The target is glutathione peroxidase.

Target sequence: MAIFSSIGGVLGYETLPEGVKSKSFYDLKANLPGKDKVYDFSELKGKPVLIVNTASKCGFTPQYTGLEELYKTYHDRGLEVLGFPSNEFGGQEPGSDEDIASFCTLNHGVTFPLMKKTEVNGKNMNEVFAWLKSQKGEHAQGIAGTTAIKWNFTKFLVDRNGNVVGRYGSTTKPETLKAEIEKLL

Starting binder sequence: DEEEEELLLAAAEEWLEEDVEEFPEADDFLSYFEEVIGEEYYKKNISSKVLREIRRMYRRIKR

Computed backbone of the complex, before any changes:
Amino acid sequence: MAIFSSIGGVLGYETLPEGVKSKSFYDLKANLPGKDKVYDFSELKGKPVLIVNTASKCGFTPQYTGLEELYKTYHDRGLEVLGFPSNEFGGQEPGSDEDIASFCTLNHGVTFPLMKKTEVNGKNMNEVFAWLKSQKGEHAQGIAGTTAIKWNFTKFLVDRNGNVVGRYGSTTKPETLKAEIEKLL
Amino acid sequence: DEEEEELLLAAAEEWLEEDVEEFPEADDFLSYFEEVIGEEYYKKNISSKVLREIRRMYRRIKR
């Protein structure tokens, strides 16, 4: 059992919330910007979903453009793209939810949904990332056998049946995922 | 600090395991690494020790 949240205690095992891995993807909820606003994942039934943790001050911010291109290209064929802003990696998302939305829209033309800023590791991790990481099949295990998210712009691909079919690190450019996404359409 | 160094080493390892073939030399990866984590963050958190460990990772994974 990991003593620290994933990163601060060496990349050992992370403690995930009890019972999380037995949930369906469609039972999950994520907070939207604003007070008490929730994105209900039951709305995602039948759709492939690309889920990405993001940061607006990261050197990978050019990936917002690639993610938007995937969204524009495939949304009418069922793809959803969901961004989860997080300040956990290098303090690179310090702004308010409003600042984050403004930055992403104005600088990168982002139109896919961005969730309320959240944590993706540690004891306060949101349930969506807890679930994604708990799917310890070949696609959810992460590098070196740890589930912890290592940096900004880690990506999870979920098929039309709510199964995680891929996990991709920061260096995987969104445009390289086109073939995998097309398999799921 | 030590927590930041562990984070950077974990990120470097993940990125090299995904894409080492994109980097002909260790210095190509290190330049990329500086660019993507941000020059200011790099200067604050990258020690000689961290650099040596990343170079060691590069050679191990490139094999």
């Amino acid at each position: 059992m990991a003593i620290f949240s994933s990163i601060g205690g060496v990349l050992g095992y992370e403690t995930l919330p009890e019972g999380v891995k037995s949930k369906s993807f469609y039972d999950l909820k994520a907070n939207l910007p604003g007070k008490d606003k929730v994105y209900d994942f039951s709305e995602l039934k039948g759709k492939p979903v690309l889920i990405v943790n993001t940061a607006s001050k990261c050197g990978f911010t050019p990936q917002y453009t690639g993610l938007e291109e995937l969204y524009k290209t495939y949304h009418d064929r069922g793809l959803e793209v969901l961004g989860f802003p997080s300040n956990e990696f290098g303090g690179q998302e310090p702004g308010s939810d409003e600042d984050i939305a403004s930055f992403c829209t104005l600088n990168h033309g982002v139109t896919f949904p961005l969730m309320k800023k959240t944590e993706v590791n540690g004891k306060n991790m949101n349930e969506v990332f807890a679930w994604l990481k708990s799917q310890k099949g070949e696609h959810a295990q992460g590098i070196a056998g740890t589930t912890a998210i290592k940096w900004n712009f880690t990506k999870f691909l979920v098929d039309r049946n709510g199964n995680v079919v891929g996990r991709y690190g920061s260096t995987t450019k969104p445009e390289t995922l086109k073939a995998e996404i097309e398999k799921l359409l | 600090d030590e927590e930041e160094e562990e984070l950077l080493l974990a990120a470097a390892e993940e990125w090299l395991e995904e894409d080492v073939e994109e980097f002909p030399e260790a210095d190509d990866f290190l330049s990329y690494f500086e660019e993507v984590i941000g020059e200011e963050y790099y200067k604050k958190n990258i020690s000689s020790k961290v650099l040596r460990e990343i170079r060691r990772m590069y050679r191990r994974i490139k094999r």

All structures and binding outcomes here are predicted from computer models, not measured.

Binder Leu7, in helix 1, rests against target Phe89 and Trp151. Would skipping Leu7 to Ser mean missing a better binder?

Prediction: No, binding declines, and the starting design stays. The variant cannot be placed reliably, plausibly because small, polar serine leaves those aromatic rings uncovered.

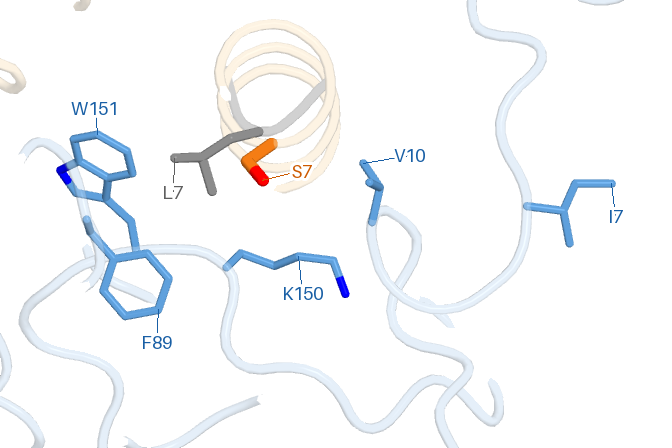
Leu7 to Ser near target Phe89 and Trp151, with the old side chain gray, the new one orange and target residues blue. Throughout, dashed lines are the polar contacts of just the one model drawn; the text goes by what most predictions agree on, which may be fewer bonds.

Binder Glu14, in helix 1, lies against target Lys150. Should I expect Glu14 to Asp to boost binding?

Prediction: No, expect a decline. The pose becomes uncertain. Aspartate keeps the charge, but may be too short to lie along the lysine.

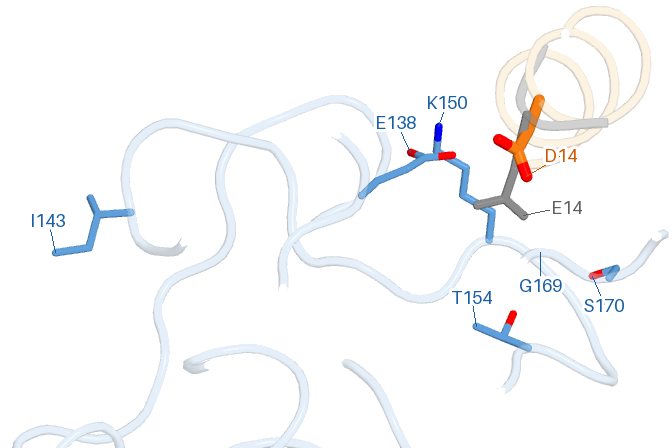
Glu14 to Asp near target Lys150.

In binder helix 1, Ala11 touches target Trp151, and Glu18 hydrogen-bonds to target Thr171 and the Gly169 backbone. How does Ala11 to Lys with Glu18 to Asp compare with the best design so far?

Prediction: It falls far behind, with no dependable pose. Lysine may crowd Trp151, or aspartate may fall short of its partners.

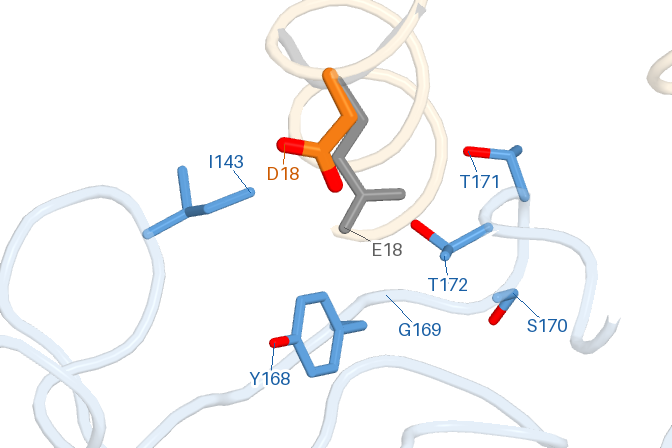
Glu18 to Asp, overlaid on the earlier pose, near target Gly169 and Thr171.

Binder Leu7 covers target Phe89 and Trp151, and binder Glu14 meets target Lys150. Would skipping Leu7 to His with Glu14 to Asp cost me a better binder?

Prediction: No, binding drops sharply, and the pose is unresolved. The loss exceeds that of Asp14 alone, suggesting that polar histidine also suits the aromatic patch poorly.

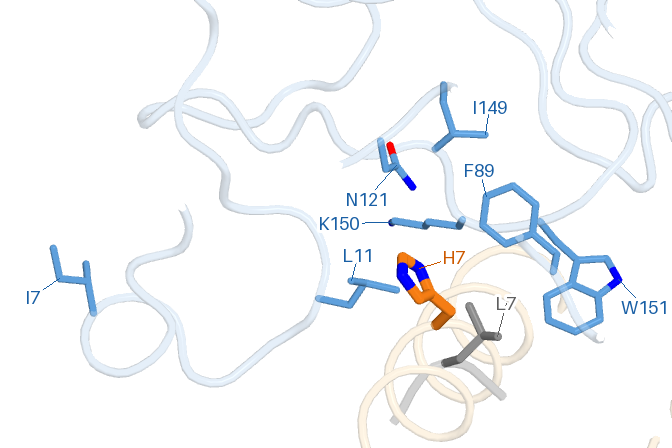
Leu7 to His near target Phe89 and Trp151.

Binder Glu14 contacts target Lys150, while Asp19, in a binder loop, hydrogen-bonds to target Thr171. Should Glu14 to Trp with Asp19 to Ser strengthen binding?

Prediction: No, expect a large decline. No trustworthy pose emerges. Removing acidic groups beside a lysine and a hydroxyl could be costly, though the mutations' effects cannot be separated.

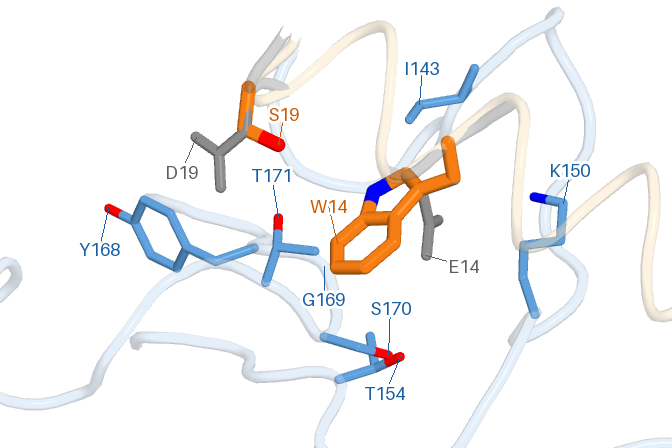
Glu14 to Trp and Asp19 to Ser, overlaid on the earlier pose, near target Lys150 and Thr171.

In binder helix 1, Glu6 hydrogen-bonds to the backbone of target Val10, and Ala11 meets target Trp151. How does Glu6 to Met with Ala11 to Val measure up?

Prediction: It probably underperforms, and its placement is uncertain. Branched valine is less comfortable in a helix and may crowd Trp151, but either mutation could be responsible.

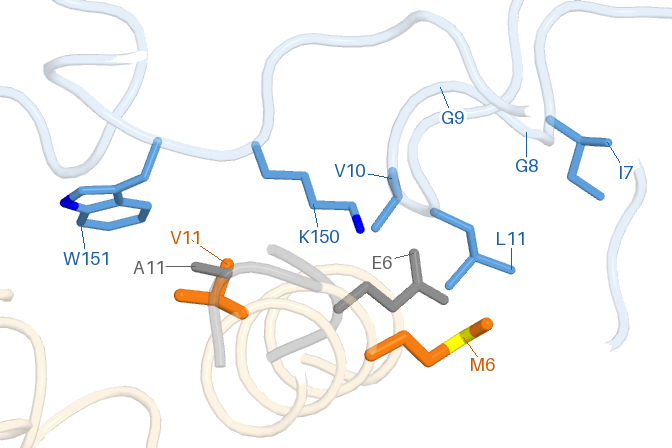
Glu6 to Met and Ala11 to Val near target Val10 and Trp151.

Binder Glu6 bonds to target Val10's backbone, and binder Leu8, also in helix 1, touches target Trp151. Would I miss an improvement by leaving out Glu6 to Gln with Leu8 to Trp?

Prediction: No, binding is much weaker, without a reliable pose. Glutamine is the milder change, so tryptophan's bulk is a suspect, though an unproven one.

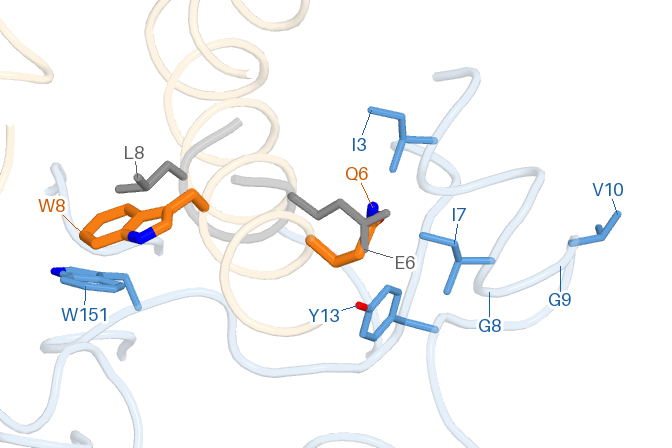
Glu6 to Gln and Leu8 to Trp near target Val10 and Trp151.

Binder Ala11 sits against target Trp151. Should I expect a boost from Ala11 to Leu alone?

Prediction: No, expect weaker binding, so the starting design still stands. The pose is again uncertain. Together with the lysine and valine variants, this suggests little room beside the ring.

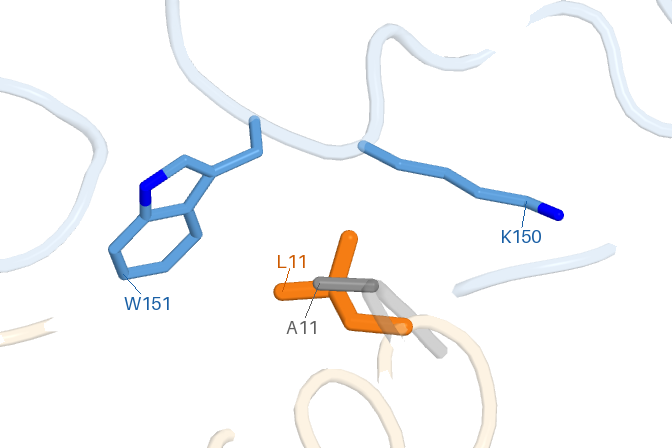
Ala11 to Leu near target Lys150 and Trp151.

Binder Glu6 bonds to target Val10's backbone. Binder Trp15, in helix 1, contacts target Phe60, Trp151, Ser170 and Thr171, hydrogen-bonding to Ser170. How does Glu6 to Leu with Trp15 to Met compare?

Prediction: It probably binds better, and both mutations carry forward. Leu6 trades the hydrogen bond for contact with target Leu11, while Met15 keeps all its neighbors except Ser170. Binder Glu18 gains hydrogen bonds to target Thr172 and the Thr171 backbone. Binder Asp19 now only touches Thr171, and binder Leu8 and Ala10 lose contact with target Trp151 and Leu11, respectively. Nonpolar contact at position 6, or closer seating allowed by a slimmer residue 15, could explain the gain.

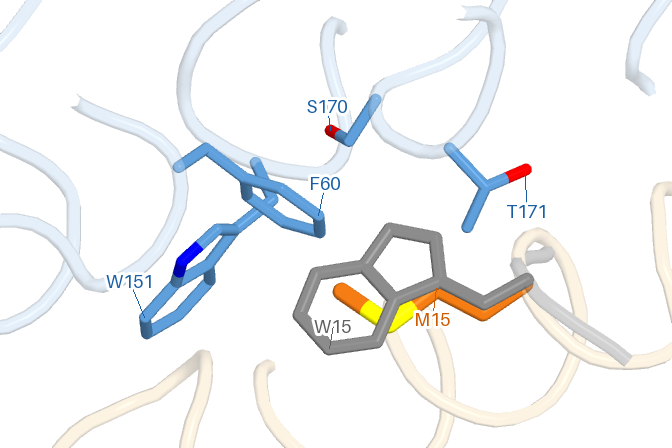
Trp15 to Met among target Phe60, Trp151, Ser170 and Thr171.

Binder Val36, in helix 2, touches target Phe60 and shares a backbone hydrogen bond with target Gly59. Would skipping Val36 to Met mean missing a better binder?

Prediction: Yes, it binds better and becomes the best design so far. Met36 keeps both interactions and also lies against Gly59, while binder Ala10 reaches target Ile143. A long, flexible side chain may follow this surface more closely.

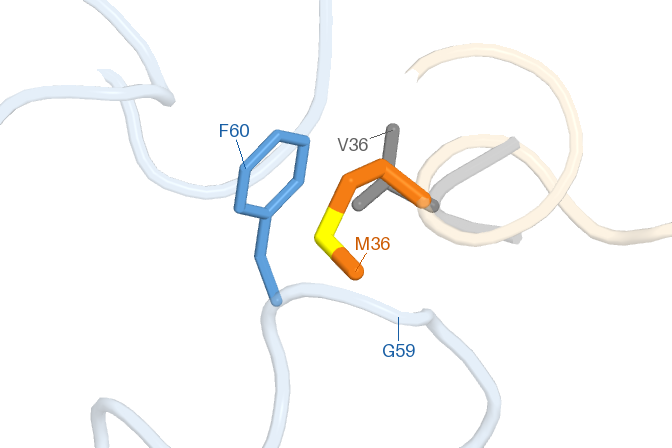
Val36 to Met beside target Gly59 and Phe60.

In the current model, binder Leu6 touches target Ile7 and Leu11, and binder Glu14 touches target His139 and Lys150. Should Leu6 to Val with Glu14 to Ile improve binding?

Prediction: No, expect a steep decline and no dependable pose. Both new residues branch close to the helix backbone. Valine's shorter reach or the lost charge beside Lys150 might also matter.

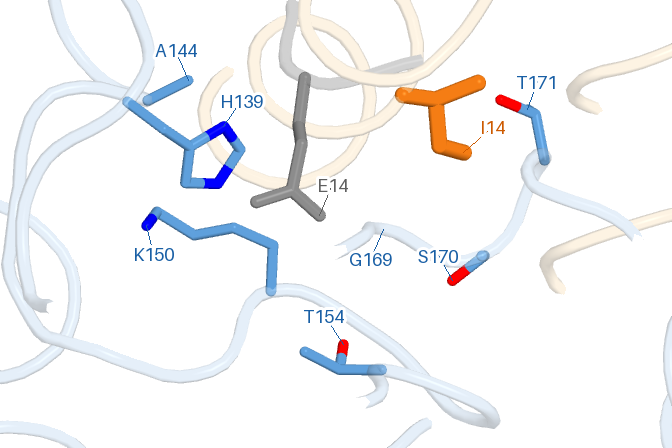
Glu14 to Ile, overlaid on the earlier pose, near target His139 and Lys150.

Binder Glu18 hydrogen-bonds to target Gly169, Thr171 and Thr172, and binder Met36 covers target Gly59 and Phe60. How does Glu18 to His with Met36 to His fare?

Prediction: It probably underperforms. His18 bonds to target Glu138 instead. His36 adds a backbone bond to Phe60 but no longer nestles against Gly59, and binder Asp19 regains its bond to Thr171. The new bonds may not repay the loss of Glu18's network.

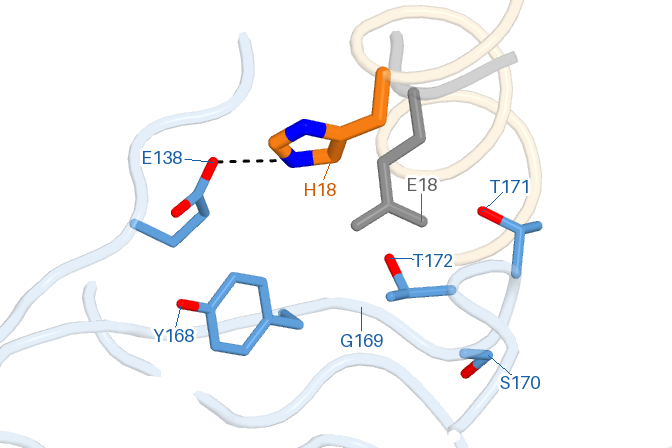
Glu18 to His near target Glu138, Gly169, Thr171 and Thr172.

Binder Met15 touches target Phe60, Trp151 and Thr171, and binder Met36 lies on target Gly59 and Phe60. Would omitting Met15 to Trp with Met36 to Ile forfeit an improvement?

Prediction: No, binding declines. Trp15 recovers contact with target Ser170, and Ile36 adds a backbone bond to target Gln92. Target Trp151 gains binder Leu8 but loses binder Ala11. The bulky ring may displace helix 1, although the contacts do not settle the cause.

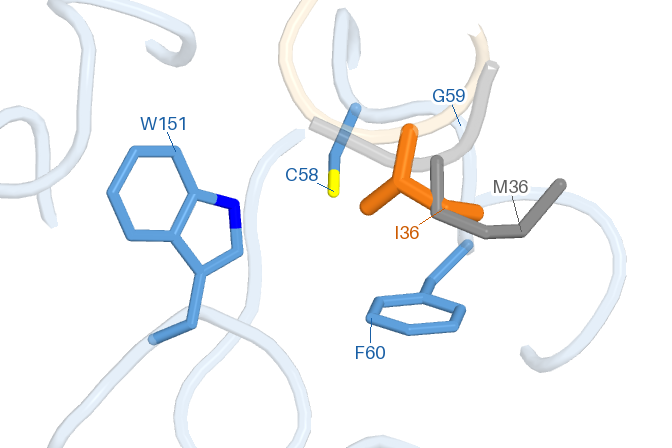
Met36 to Ile near target Gly59 and Phe60.

Binder Asp19 rests on target Thr171, and binder Glu35, in helix 2, grazes target Gly59. Should I expect Asp19 to Glu with Glu35 to Phe to help?

Prediction: No, expect a decline. Both positions keep their contacts, and binder Ala10 loses target Ile143. Phenylalanine may be left exposed to solvent, but the contacts explain little.

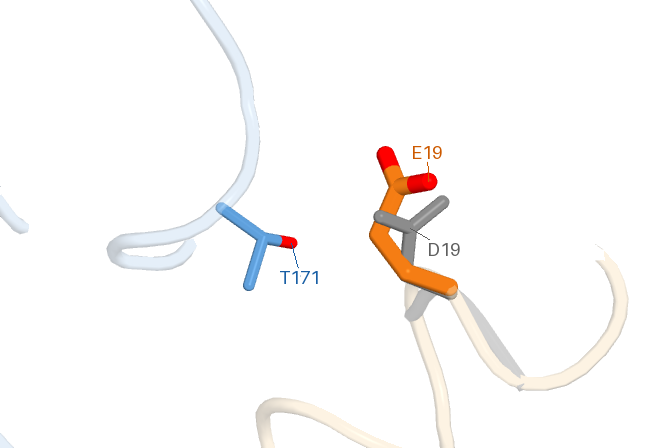
Asp19 to Glu beside target Thr171.

Binder Met15 meets target Phe60, Trp151 and Thr171, and binder Tyr41, in helix 3, meets target Gly90 and Trp151. How does Met15 to Phe with Tyr41 to Phe compare with the best design so far?

Prediction: It probably binds better, and both mutations are kept. Phe15 adds target Ser170, and Phe41 retains tyrosine's contacts. Binder Leu6 gains target Val10, while binder Ala10 loses target Ile143. Phenylalanine may fill the aromatic site without tryptophan's bulk, but removing the hydroxyl at 41 could also contribute.

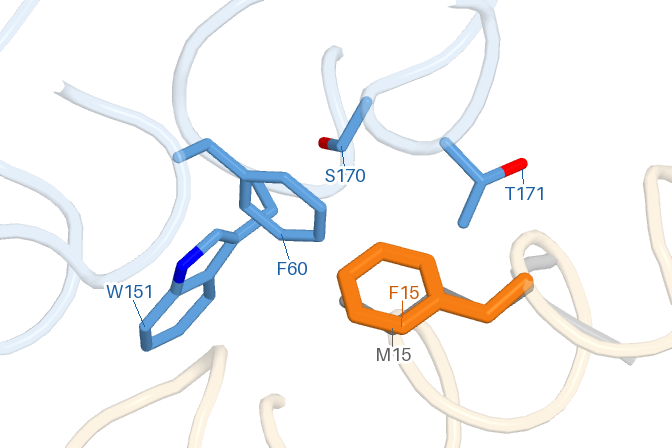
Met15 to Phe among target Phe60, Trp151, Ser170 and Thr171.

Binder Glu18 bonds to target Gly169, Thr171 and Thr172. Binder Ile37, in helix 2, touches target Trp151 and bonds through its backbone to target Gln92. Would skipping Glu18 to Lys with Ile37 to Leu lose me a better binder?

Prediction: No, binding falls sharply. Leu37 keeps its contacts, but Lys18 finds no lasting partner, the binder shifts, and its Asp19 leaves Thr171. Lysine cannot accept hydrogen bonds as glutamate does, making it the likelier cause.

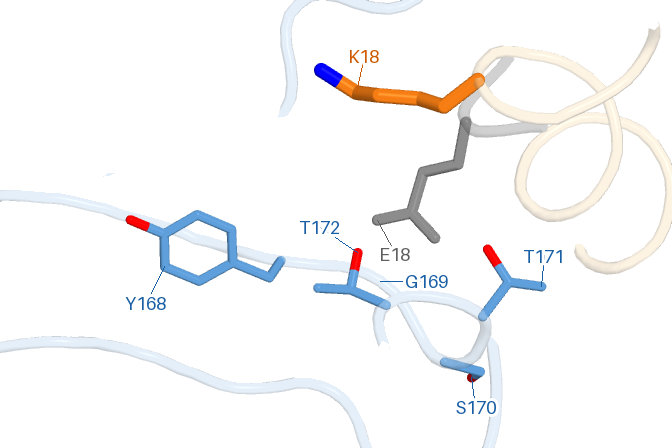
Glu18 to Lys near target Gly169, Thr171 and Thr172.

Binder Phe15 sits among target Phe60, Trp151, Ser170 and Thr171. Should Phe15 to Asn boost binding?

Prediction: No, expect a large loss, with no reliable pose. Small, polar asparagine probably cannot supply the nonpolar surface that tryptophan, methionine and phenylalanine offer.

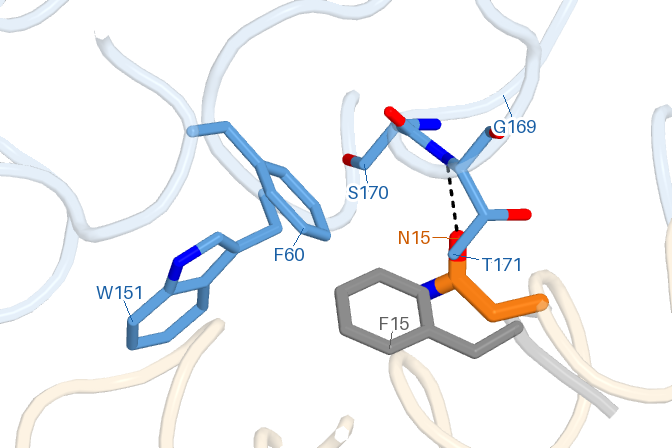
Phe15 to Asn near target Phe60, Trp151, Ser170 and Thr171.

Binder Ile37 contacts target Trp151 and Gln92, while binder Met57, in helix 4, has no persistent target partner. How does Ile37 to Phe with Met57 to Phe compare?

Prediction: It probably binds far more weakly. Phe37 keeps the same partners, Phe57 brushes target Gln141, and binder Ala10 regains target Ile143. These contacts do not explain the loss, though either ring might strain the binder's fold.

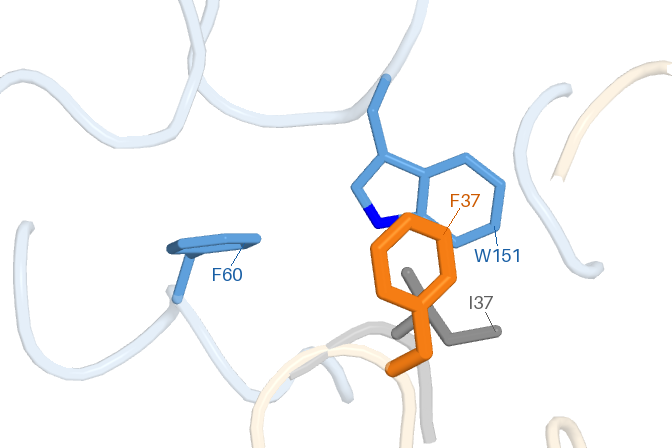
Ile37 to Phe near target Phe60 and Trp151.

The best design overall carries Glu6 to Leu, Trp15 to Phe, Val36 to Met and Tyr41 to Phe. It is predicted to bind far better than the start, with a confidently modeled interface.

Final binder sequence: DEEEELLLLAAAEEFLEEDVEEFPEADDFLSYFEEMIGEEFYKKNISSKVLREIRRMYRRIKR

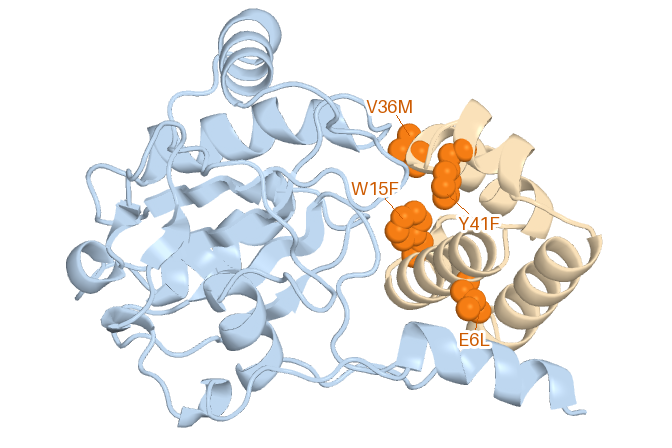
The final complex, with the target pale blue, the binder pale orange and side chains that differ from the start as orange spheres.

The predictions favor a nonpolar surface around target Trp151, Phe60 and Phe89, formed by binder Leu7, a small Ala11, Phe15, Tyr32, Ile37 and Phe41. Flexible binder Met36 suits target Gly59 and Phe60, and binder Leu6 suits target Val10 and Leu11. Among these, the gains from Leu6, Phe15 and Phe41 are seen only in paired mutations. At the polar edge, the models favor glutamate at binder position 14, beside target Lys150, and at 18, accepting hydrogen bonds from target Gly169, Thr171 and Thr172. They disfavor polar residues at binder positions 7 and 15, bulk at 11 and shortening at 14, and, less certainly, replacing Glu18 or adding large rings at 8 or 37.